# Tuning a nanobody against a polymerase beta nucleotidyltransferase domain

The target is a polymerase beta nucleotidyltransferase domain-containing protein from unclassified Candidatus Margulisiibacteriota.

Target sequence, possibly a single domain: MTRQQYLEIIKNKIKKYNVLSVYIFGSYAKGTDQENSDIDLLMILDDDQQTEQVVNALSIELFPREYPIDILAYTRNQIKSKLKWNTFFQSIKKEGILIYGQDVIRVD

Starting nanobody, numbered sequentially like the target: EVQLVESGGGLVQAGGFLRLSCELRGSTLSNSVIAWFRQAPGKEREFVAGMSSIPSYAEFVKGRFTISRDNAKSTVYLQMSSLKPEDTAIYFCARVEGSSLLTIRNRKFYWGRGTQVTVSS

Structure prediction before any mutation:
């Protein structure tokens, strides 16, 4: 299975959780990824959702993992503060690639 | 410490029914995600059904299995119907614990010992 095919599987599993957007970041987004590089995703949820429950559910549905993958999950309000003050999340805003849903981090 | 105890496995004919139970001992179901996995000989362990705030199922289930919970008994059930020989496997209950980190990378799986399901033709 290719990495792109695996990303499509992940996007399909995400659909049922009413996710606002997903960004890929890290080496993949910078074009510096290699075979077996991690897949790093930032998932943004609406503020009324329980991020821990969604992360736990995806953990069981993606076990075992075909590729090394990490998904960070935040609500829109939770990510707002991090985008303002945290250089790690500012780099995602700058370099992240939207792969699912609507762009909610670059529209202000 | 927290233990997961599976029961309800056995030998059944194709088309038959079984109900598997997963009891949490030493903890409650609150804030836990409980899932059923299975492993056939020579295959990797695969997801069957999970119970978070909502149930989820693997594609191969196709409506034949139903997951449910009874919080008072700290137990998660897998009701299996229309069983096929290809459903023959050891069925494992797993608990996924949350953490303060909102990332899939740091989720830890705790496994039961498994219960054998054998479906004869």
């Amino acid at each position: 299975m290719t990495r792109q095919q695996y990303l499509e599987i992940i996007k399909n599993k995400i659909k049922k959780y009413n996710v606002l957007s997903v960004y890929i970041f890290g080496s993949y987004a910078k074009g510096t990824d290699q075979e077996n590089s991690d897949i790093d995703l930032l998932m943004i949820l609406d503020d009324d959702q329980q991020t821990e429950q969604v992360v736990n559910a995806l953990s069981i549905e993606l076990f075992p993992r075909e590729y090394p993958i990490d998904i960070l999950a935040y609500t829109r309000n939770q990510i707002k503060s991090k985008l303002k003050w945290n250089t790690f999340f500012q780099s995602i805003k700058k370099e992240g690639i939207l792969i699912y849903g609507q762009d909610v981090i670059r529209v202000d | 410490e927290v233990q997961l105890v599976e029961s309800g496995g056995g030998l059944v004919q194709a088309g038959g029914f079984l109900r598997l139970s997963c009891e949490l001992r030493g903890s409650t179901l609150s804030n836990s995600v409980i899932a059923w996995f299975r492993q056939a000989p020579g295959k990797e362990r695969e997801f069957v059904a999970g119970m978070s705030s909502i149930p989820s199922y693997a594609e191969f289930v196709k409506g034949r299995f139903t997951i449910s919970r009874d919080n008072a008994k700290s137990t998660v059930y897998l009701q299996m119907s229309s069983l096929k020989p290809e459903d023959t496997a050891i069925y494992f209950c797993a608990r996924v614990e949350g953490s303060s980190l909102l990332t899939i990378r740091n989720r830890k799986f705790y496994w039961g010992r498994g219960t054998q399901v054998t479906v004869s033709s």

Every structure and outcome here is a computer prediction, and none is a laboratory measurement.

Step 1. The nanobody's CDR3 loop takes Leu102→Ala and Arg107→Gly, and the design ranks far worse. Leu102 rests against the target's Tyr74, while Arg107 lies along the target helix at Val55 and Ser59 and hydrogen-bonds to Asn56. The variant has no reliable binding pose. Shortening both side chains probably removes useful packing, though their shares cannot be separated.

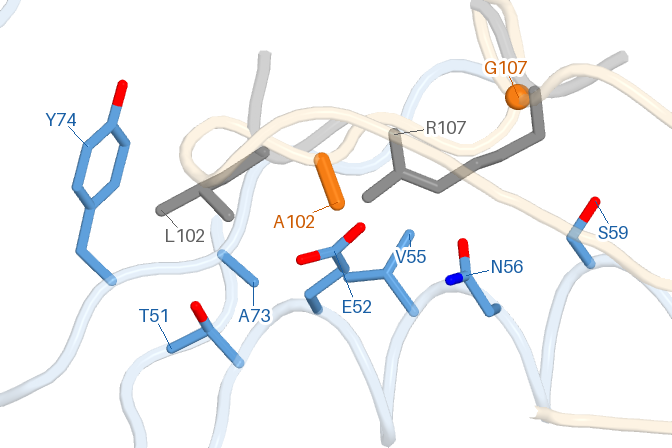
Leu102→Ala and Arg107→Gly near the target's Val55, Asn56, Ser59 and Tyr74, with old side chains gray, new ones orange and target residues blue. Each close-up shows one of several predicted models, with close polar atoms joined by dashes; the text goes by what most predictions agree on, which may be fewer bonds.

Step 2. Arg105→Lys, in CDR3, leaves the ranking essentially unchanged. Arginine forms salt bridges with the target's Asp38 and Asp70. Lysine keeps the Asp38 bridge and the backbone hydrogen bond to Asp70, although the nanobody's Ile104 loses its bond to the target's Arg65. Either positive side chain seems to suit this acidic patch. The starting design remains the parent sequence.

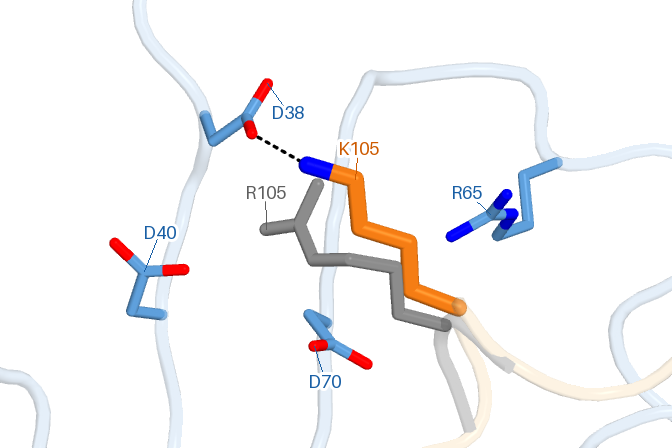
Arg105→Lys beside the target's Asp38, Asp40, Arg65 and Asp70.

Step 3. Pairing Ser56→Arg in CDR2 with Ile104→Leu in CDR3 has a negative predicted effect. In the parent sequence, Ser56 hydrogen-bonds to the target's Glu61, and Ile104 nestles among the target's Ser59, Arg65, Asp70 and Ile71. Arginine might complement Glu61 in charge yet be too long for the space. With the variant's placement uncertain, neither replacement can be singled out.

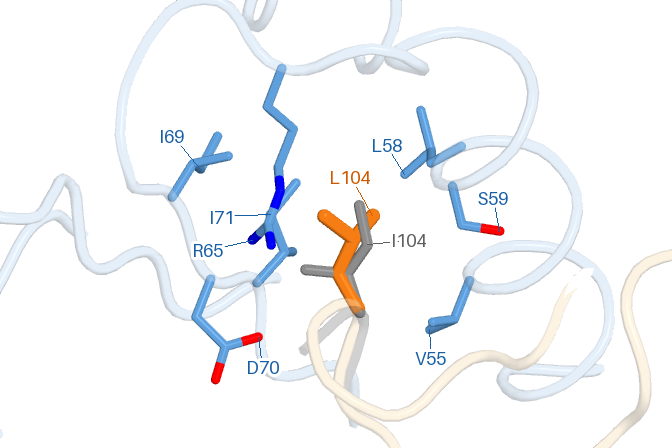
Ile104→Leu among the target's Ser59, Arg65, Asp70 and Ile71.

Step 4. With Arg105→Tyr and Phe109→Ser, both in CDR3, the design ranks worse. Tyrosine lacks the charge that pairs with the target's aspartates, and serine cannot replace the ring that covers the target's Ser59, Ile60 and Phe63. Either loss could matter, and the model offers no dependable pose to tell them apart.

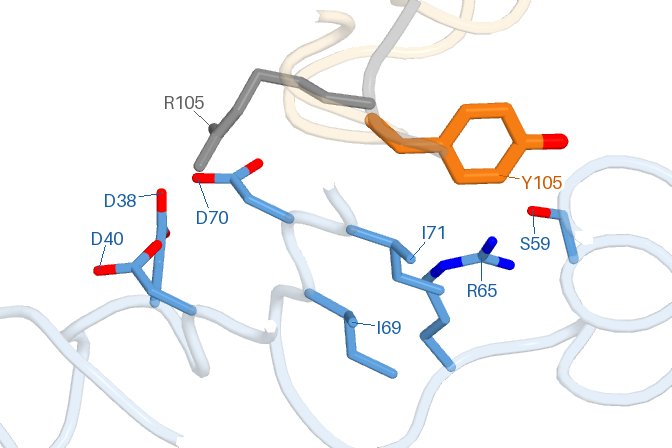
Arg105→Tyr near the target's Asp38, Asp40 and Asp70.

Step 5. Arg105→Asn with Phe109→Asp is predicted to destabilize the complex severely. Again the positive charge and the ring both go, and the binding mode is unresolved. This time a carboxylate would face the target's hydrophobic Ile60 and Phe63, where shedding its water is likely to be costly.

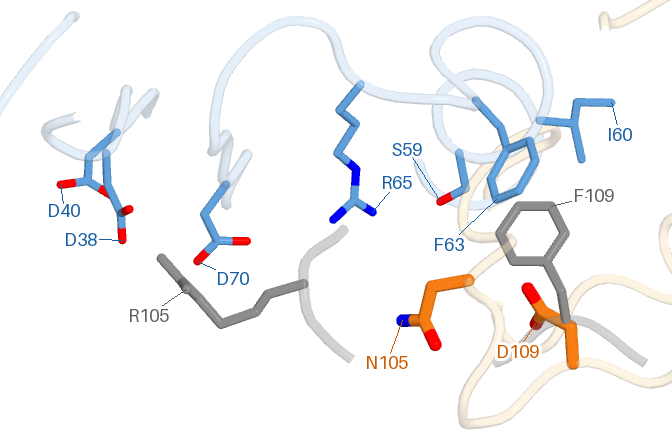
Arg105→Asn and Phe109→Asp with the target's Asp38, Asp70, Ile60 and Phe63.

Step 6. The combination of Ser53→Phe in CDR2 and Arg105→His in CDR3 ranks better. Serine only grazes the target's Gln53, whereas phenylalanine packs against its Tyr17, Gln53 and Val54. His105 gives up the salt bridges and hydrogen-bonds to the target's Arg65, while the nanobody's Thr103 and Ile104 lose their bonds to Asp70 and Arg65, respectively. The new aromatic packing may outweigh these losses, but it is not tested alone. Both replacements enter the parent sequence.

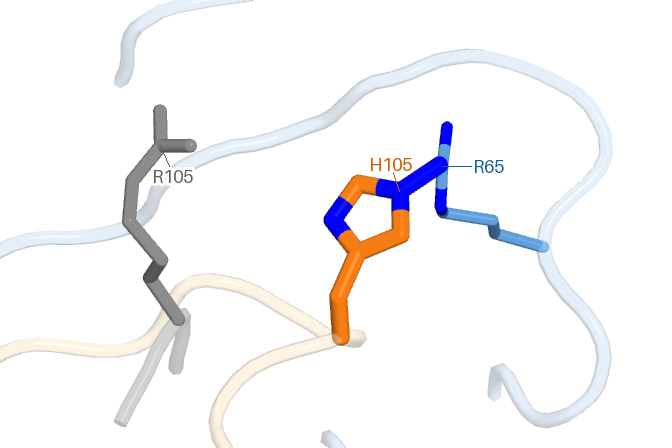
Arg105→His next to the target's Arg65.

Step 7. For Ser56→Arg together with Ile104→Lys, the predicted effect is strongly negative. Ser56 is again the partner of the target's Glu61, and Ile104 now leans on the target's Arg65 and Ile69. Lysine would bring a positive charge to a partly hydrophobic site beside an arginine. That is a plausible penalty, but no convincing pose emerges, and Arg56 may contribute too.

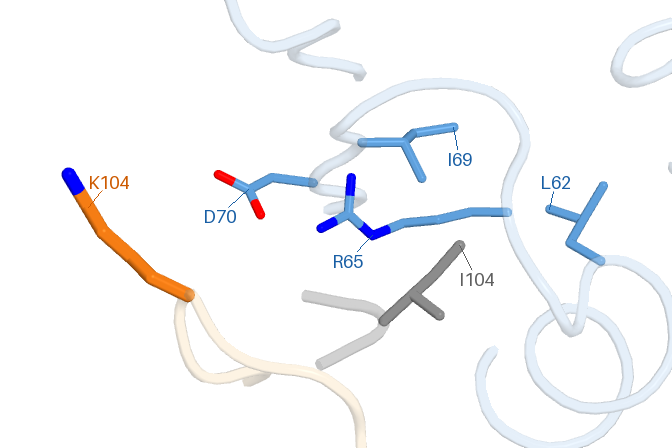
Ile104→Lys near the target's Leu62, Arg65, Ile69 and Asp70.

Step 8. On its own, Val96→Tyr at the base of CDR3 ranks much worse. Valine fits against Asn56 and Ile60 on the target helix, and with tyrosine the model cannot settle on an arrangement. The likely reason is crowding, as a large ring replaces a compact side chain in the middle of the interface.

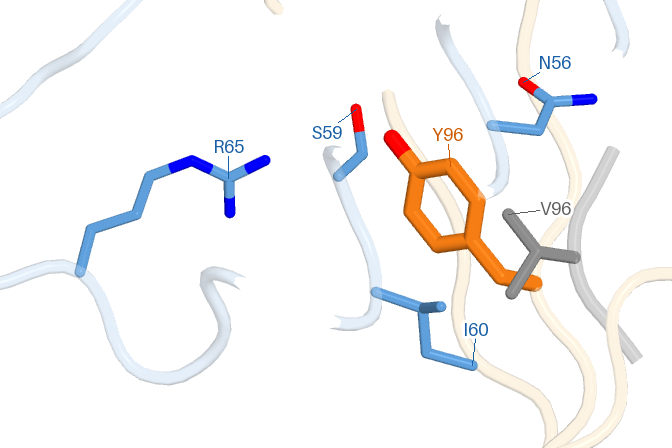
Val96→Tyr facing the target's Asn56, Ser59 and Ile60.

Step 9. Ser100→Asp, in CDR3, is predicted to destabilize the complex greatly. Serine only brushes the target's Glu52, so there is little contact to lose, yet the variant has no trustworthy pose. Repulsion between the new aspartate and that glutamate is a reasonable guess, as is a change in loop shape.

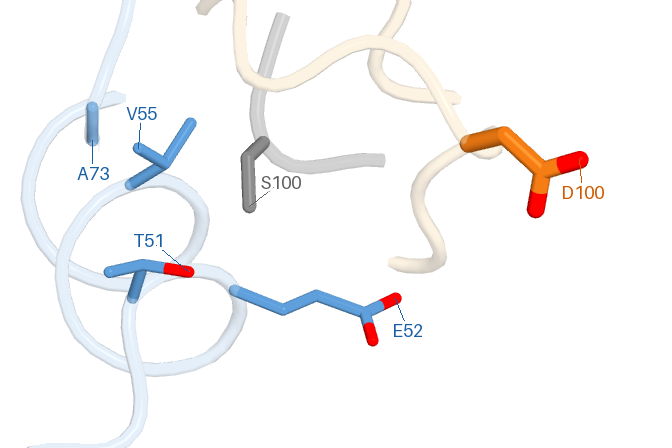
Ser100→Asp near the target's Thr51 and Glu52.

Step 10. The single replacement Phe109→Thr has a large negative predicted effect. The phenylalanine covers the target's Ile60 and Phe63, and without it the nanobody's position becomes uncertain. Threonine is probably too small and polar for this patch. The result also suggests that losing the ring contributes to the outcomes of steps 4 and 5.

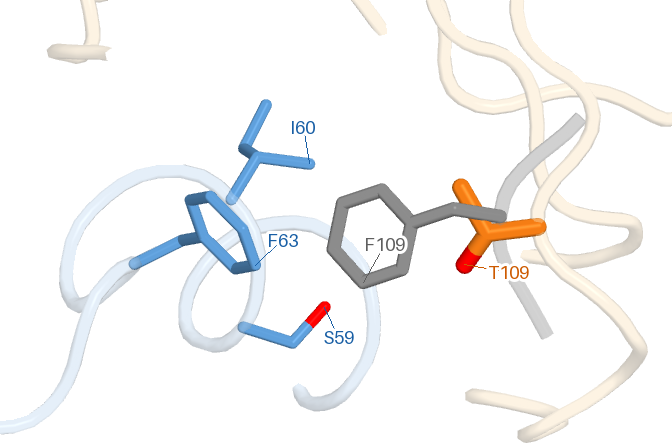
Phe109→Thr opposite the target's Ser59, Ile60 and Phe63.

Step 11. Rewriting a stretch of CDR3 with Leu102→Arg, Thr103→Gly, Ile104→Leu and His105→Arg is predicted to stabilize the complex. Leu104 packs against the target's Leu58, Ser59, Arg65 and Ile71, and its backbone hydrogen-bonds to Asp70 and Ile71. Arg105 trades histidine's bond to Arg65 for salt bridges with the target's Asp38 and Asp40. Arg102 makes only light contact, like the leucine before it, and Gly103 gives up threonine's packing on Asp70.

The loop seems better seated along the target's strand, though no one replacement can claim the gain, and all four carry forward. Leucine's tolerance here casts some suspicion on Arg56 in step 3.

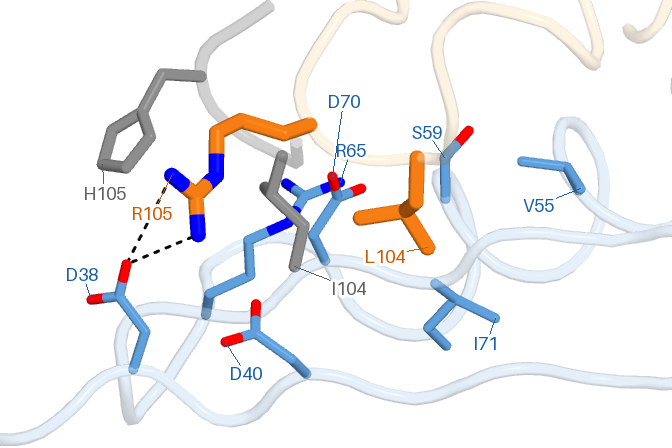
Ile104→Leu and His105→Arg with the target's Asp38, Asp40, Ser59, Arg65, Asp70 and Ile71.

Step 12. Ala35→Leu in CDR1, combined with Phe53→Gly in CDR2, ranks far below the parent sequence. Ala35 sits against the target's Ile60, where leucine may not fit, and glycine removes the ring that meets the target's Tyr17, Gln53 and Val54. Crowding, lost packing or both could explain why no clear pose forms.

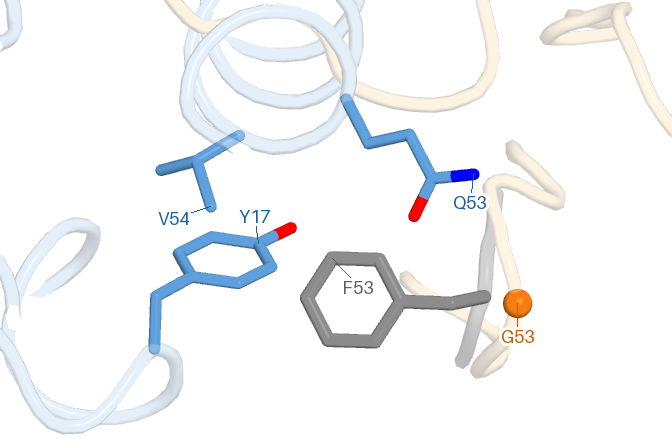
Phe53→Gly beside the target's Tyr17, Gln53 and Val54.

Step 13. The predicted effect of Ile34→Met, in CDR1, is neutral. Isoleucine has no consistent contact with the target, and methionine only skims its Ile60. Swapping hydrophobic residues here apparently matters little, and the parent sequence stays as it is.

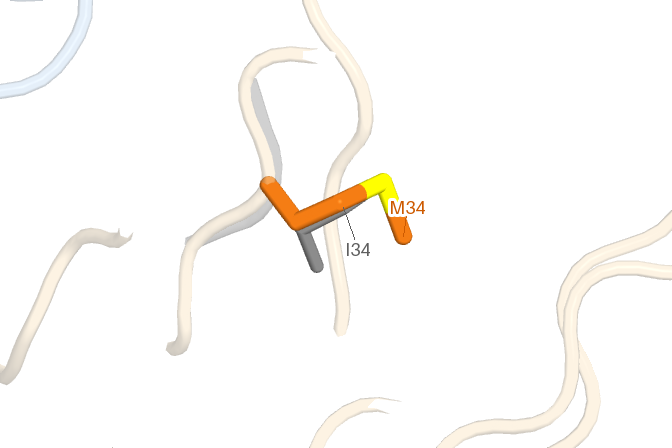
Ile34→Met, with no target residue near enough to draw.

Step 14. When Val33→Ala accompanies Ile34→Met in CDR1, the design ranks better. Alanine packs against the target's Asn56 and Ile60, as valine does, and the nanobody's Ser52 gains a hydrogen bond to the backbone of the target's Gln53. Since Met34 alone is neutral, the gain points to Ala33, by itself or in concert with methionine. A smaller side chain may let CDR2 settle against the helix. Both replacements are kept.

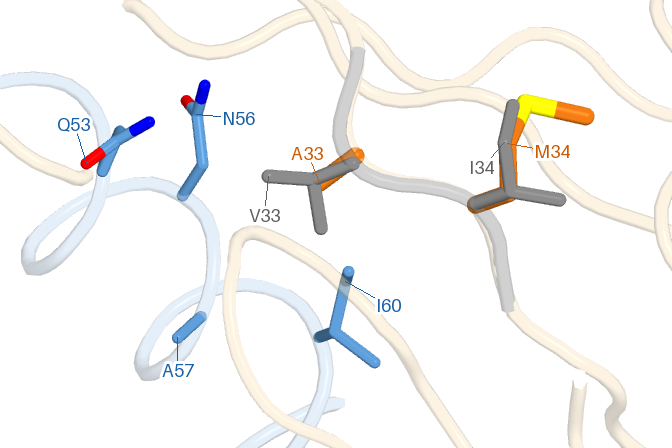
Val33→Ala and Ile34→Met near the target's Gln53, Asn56, Ala57 and Ile60.

Step 15. Ser52→Pro in CDR2 plus Gly103→Ala in CDR3 is predicted to destabilize the complex. Proline packs against the target's Asn56 and Ala57 but cannot make serine's hydrogen bond to Gln53. Ala103 touches the target as lightly as glycine does. Elsewhere, the nanobody's Leu101 gains backbone bonds to the target's Thr51 and Glu52, while Arg107 loses a salt bridge to Glu52. The lost polar contacts may be worth more than the new ones.

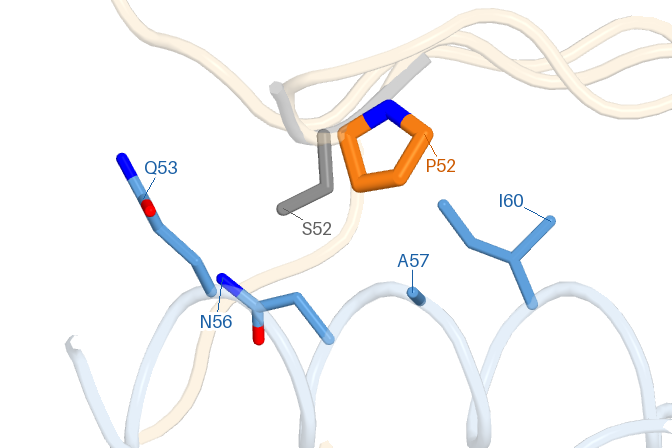
Ser52→Pro beside the target's Gln53, Asn56 and Ala57.

Step 16. Ser100→Gly, in CDR3, has a positive predicted effect and joins the parent sequence. Neither residue holds a lasting contact with the target, so contacts do not explain the gain. Glycine may allow a more comfortable turn in the loop, without the charge that aspartate brings in step 9.

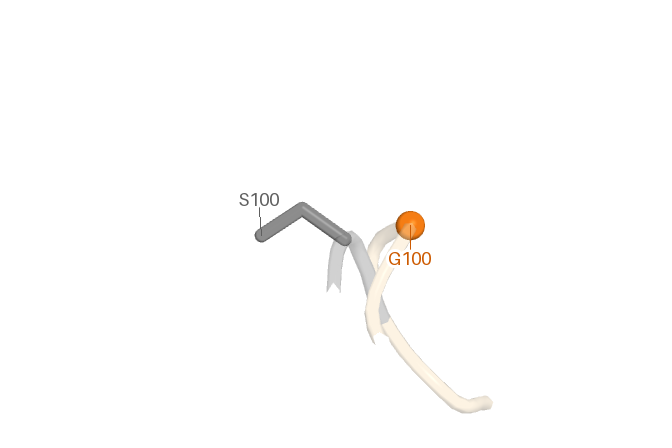
Ser100→Gly, with no target residue within drawing range.

Step 17. Gly50→Tyr, Ser52→Asp and Phe53→Trp in CDR2, along with Phe109→Pro in CDR3, rank far worse. Tyrosine adds bulk where glycine just reaches the target's Ile60, aspartate cannot normally donate serine's hydrogen bond to the target's Gln53, and tryptophan enlarges the ring against the target's Tyr17. Proline removes the cover over the target's Ile60 and Phe63. The pose is unresolved and the blame cannot be divided, though step 10 suggests that losing Phe109 could be enough.

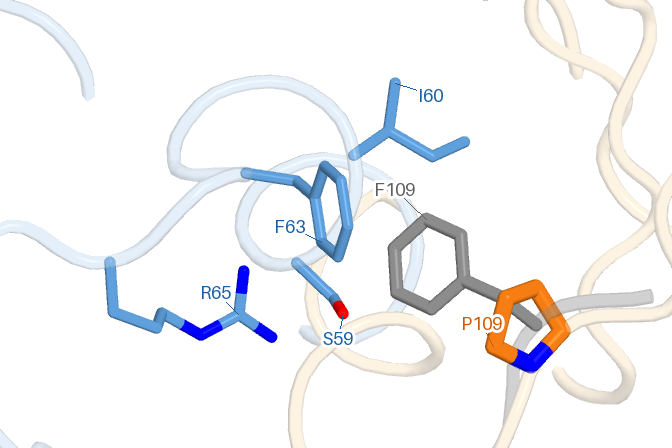
Phe109→Pro near the target's Ser59, Ile60 and Phe63.

The best design overall comes from step 16. It ranks far better than the start and has a confidently predicted interface. It carries Val33→Ala, Ile34→Met, Ser53→Phe, Ser100→Gly, Leu102→Arg, Thr103→Gly and Ile104→Leu, with position 105 back at arginine.

Final nanobody: EVQLVESGGGLVQAGGFLRLSCELRGSTLSNSAMAWFRQAPGKEREFVAGMSFIPSYAEFVKGRFTISRDNAKSTVYLQMSSLKPEDTAIYFCARVEGSGLRGLRNRKFYWGRGTQVTVSS

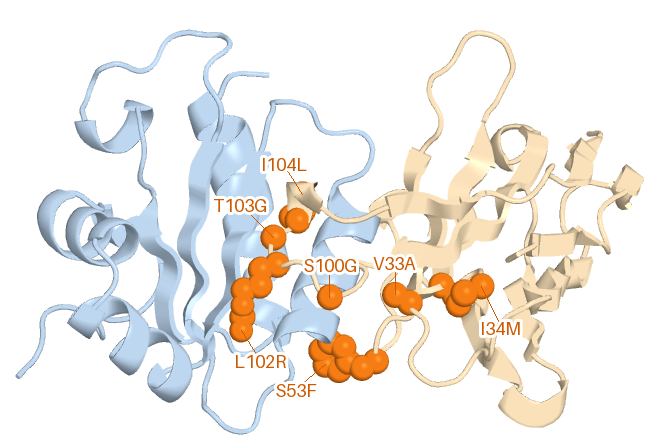
The whole final complex, with the target pale blue, the nanobody pale orange and side chains that differ from the start as orange spheres.

So what does this target want? The predictions favor a snug hydrophobic cover over its Ile60 and Phe63, supplied by the nanobody's Phe109, Ala35 and Val96 and the framework residues Phe37, Phe47 and Trp111. In CDR2, they favor Phe53 and Ile54 against the target's Tyr17, with small serines at 52 and 56 hydrogen-bonding to its Gln53 backbone and Glu61. A small alanine suits nanobody position 33.

In CDR3, the favored design has hydrophobic Leu104 pairing its backbone with the target's Ile71, and Arg102 reaching the target's Ala73 and Tyr74. Arg107 engages the target's Glu52 and Asn56, and Arg105 meets its Asp38 and Asp40, although lysine or histidine can be accommodated at 105. Glycine is favored at nanobody position 100.

The clearest things to avoid in the nanobody, each predicted from a single replacement, are a bulky ring at 96, a negative charge at 100 and a small polar residue at 109. Arginine at 56, lysine at 104, leucine at 35 and proline at 52 also deserve caution, though they are tried only alongside other changes.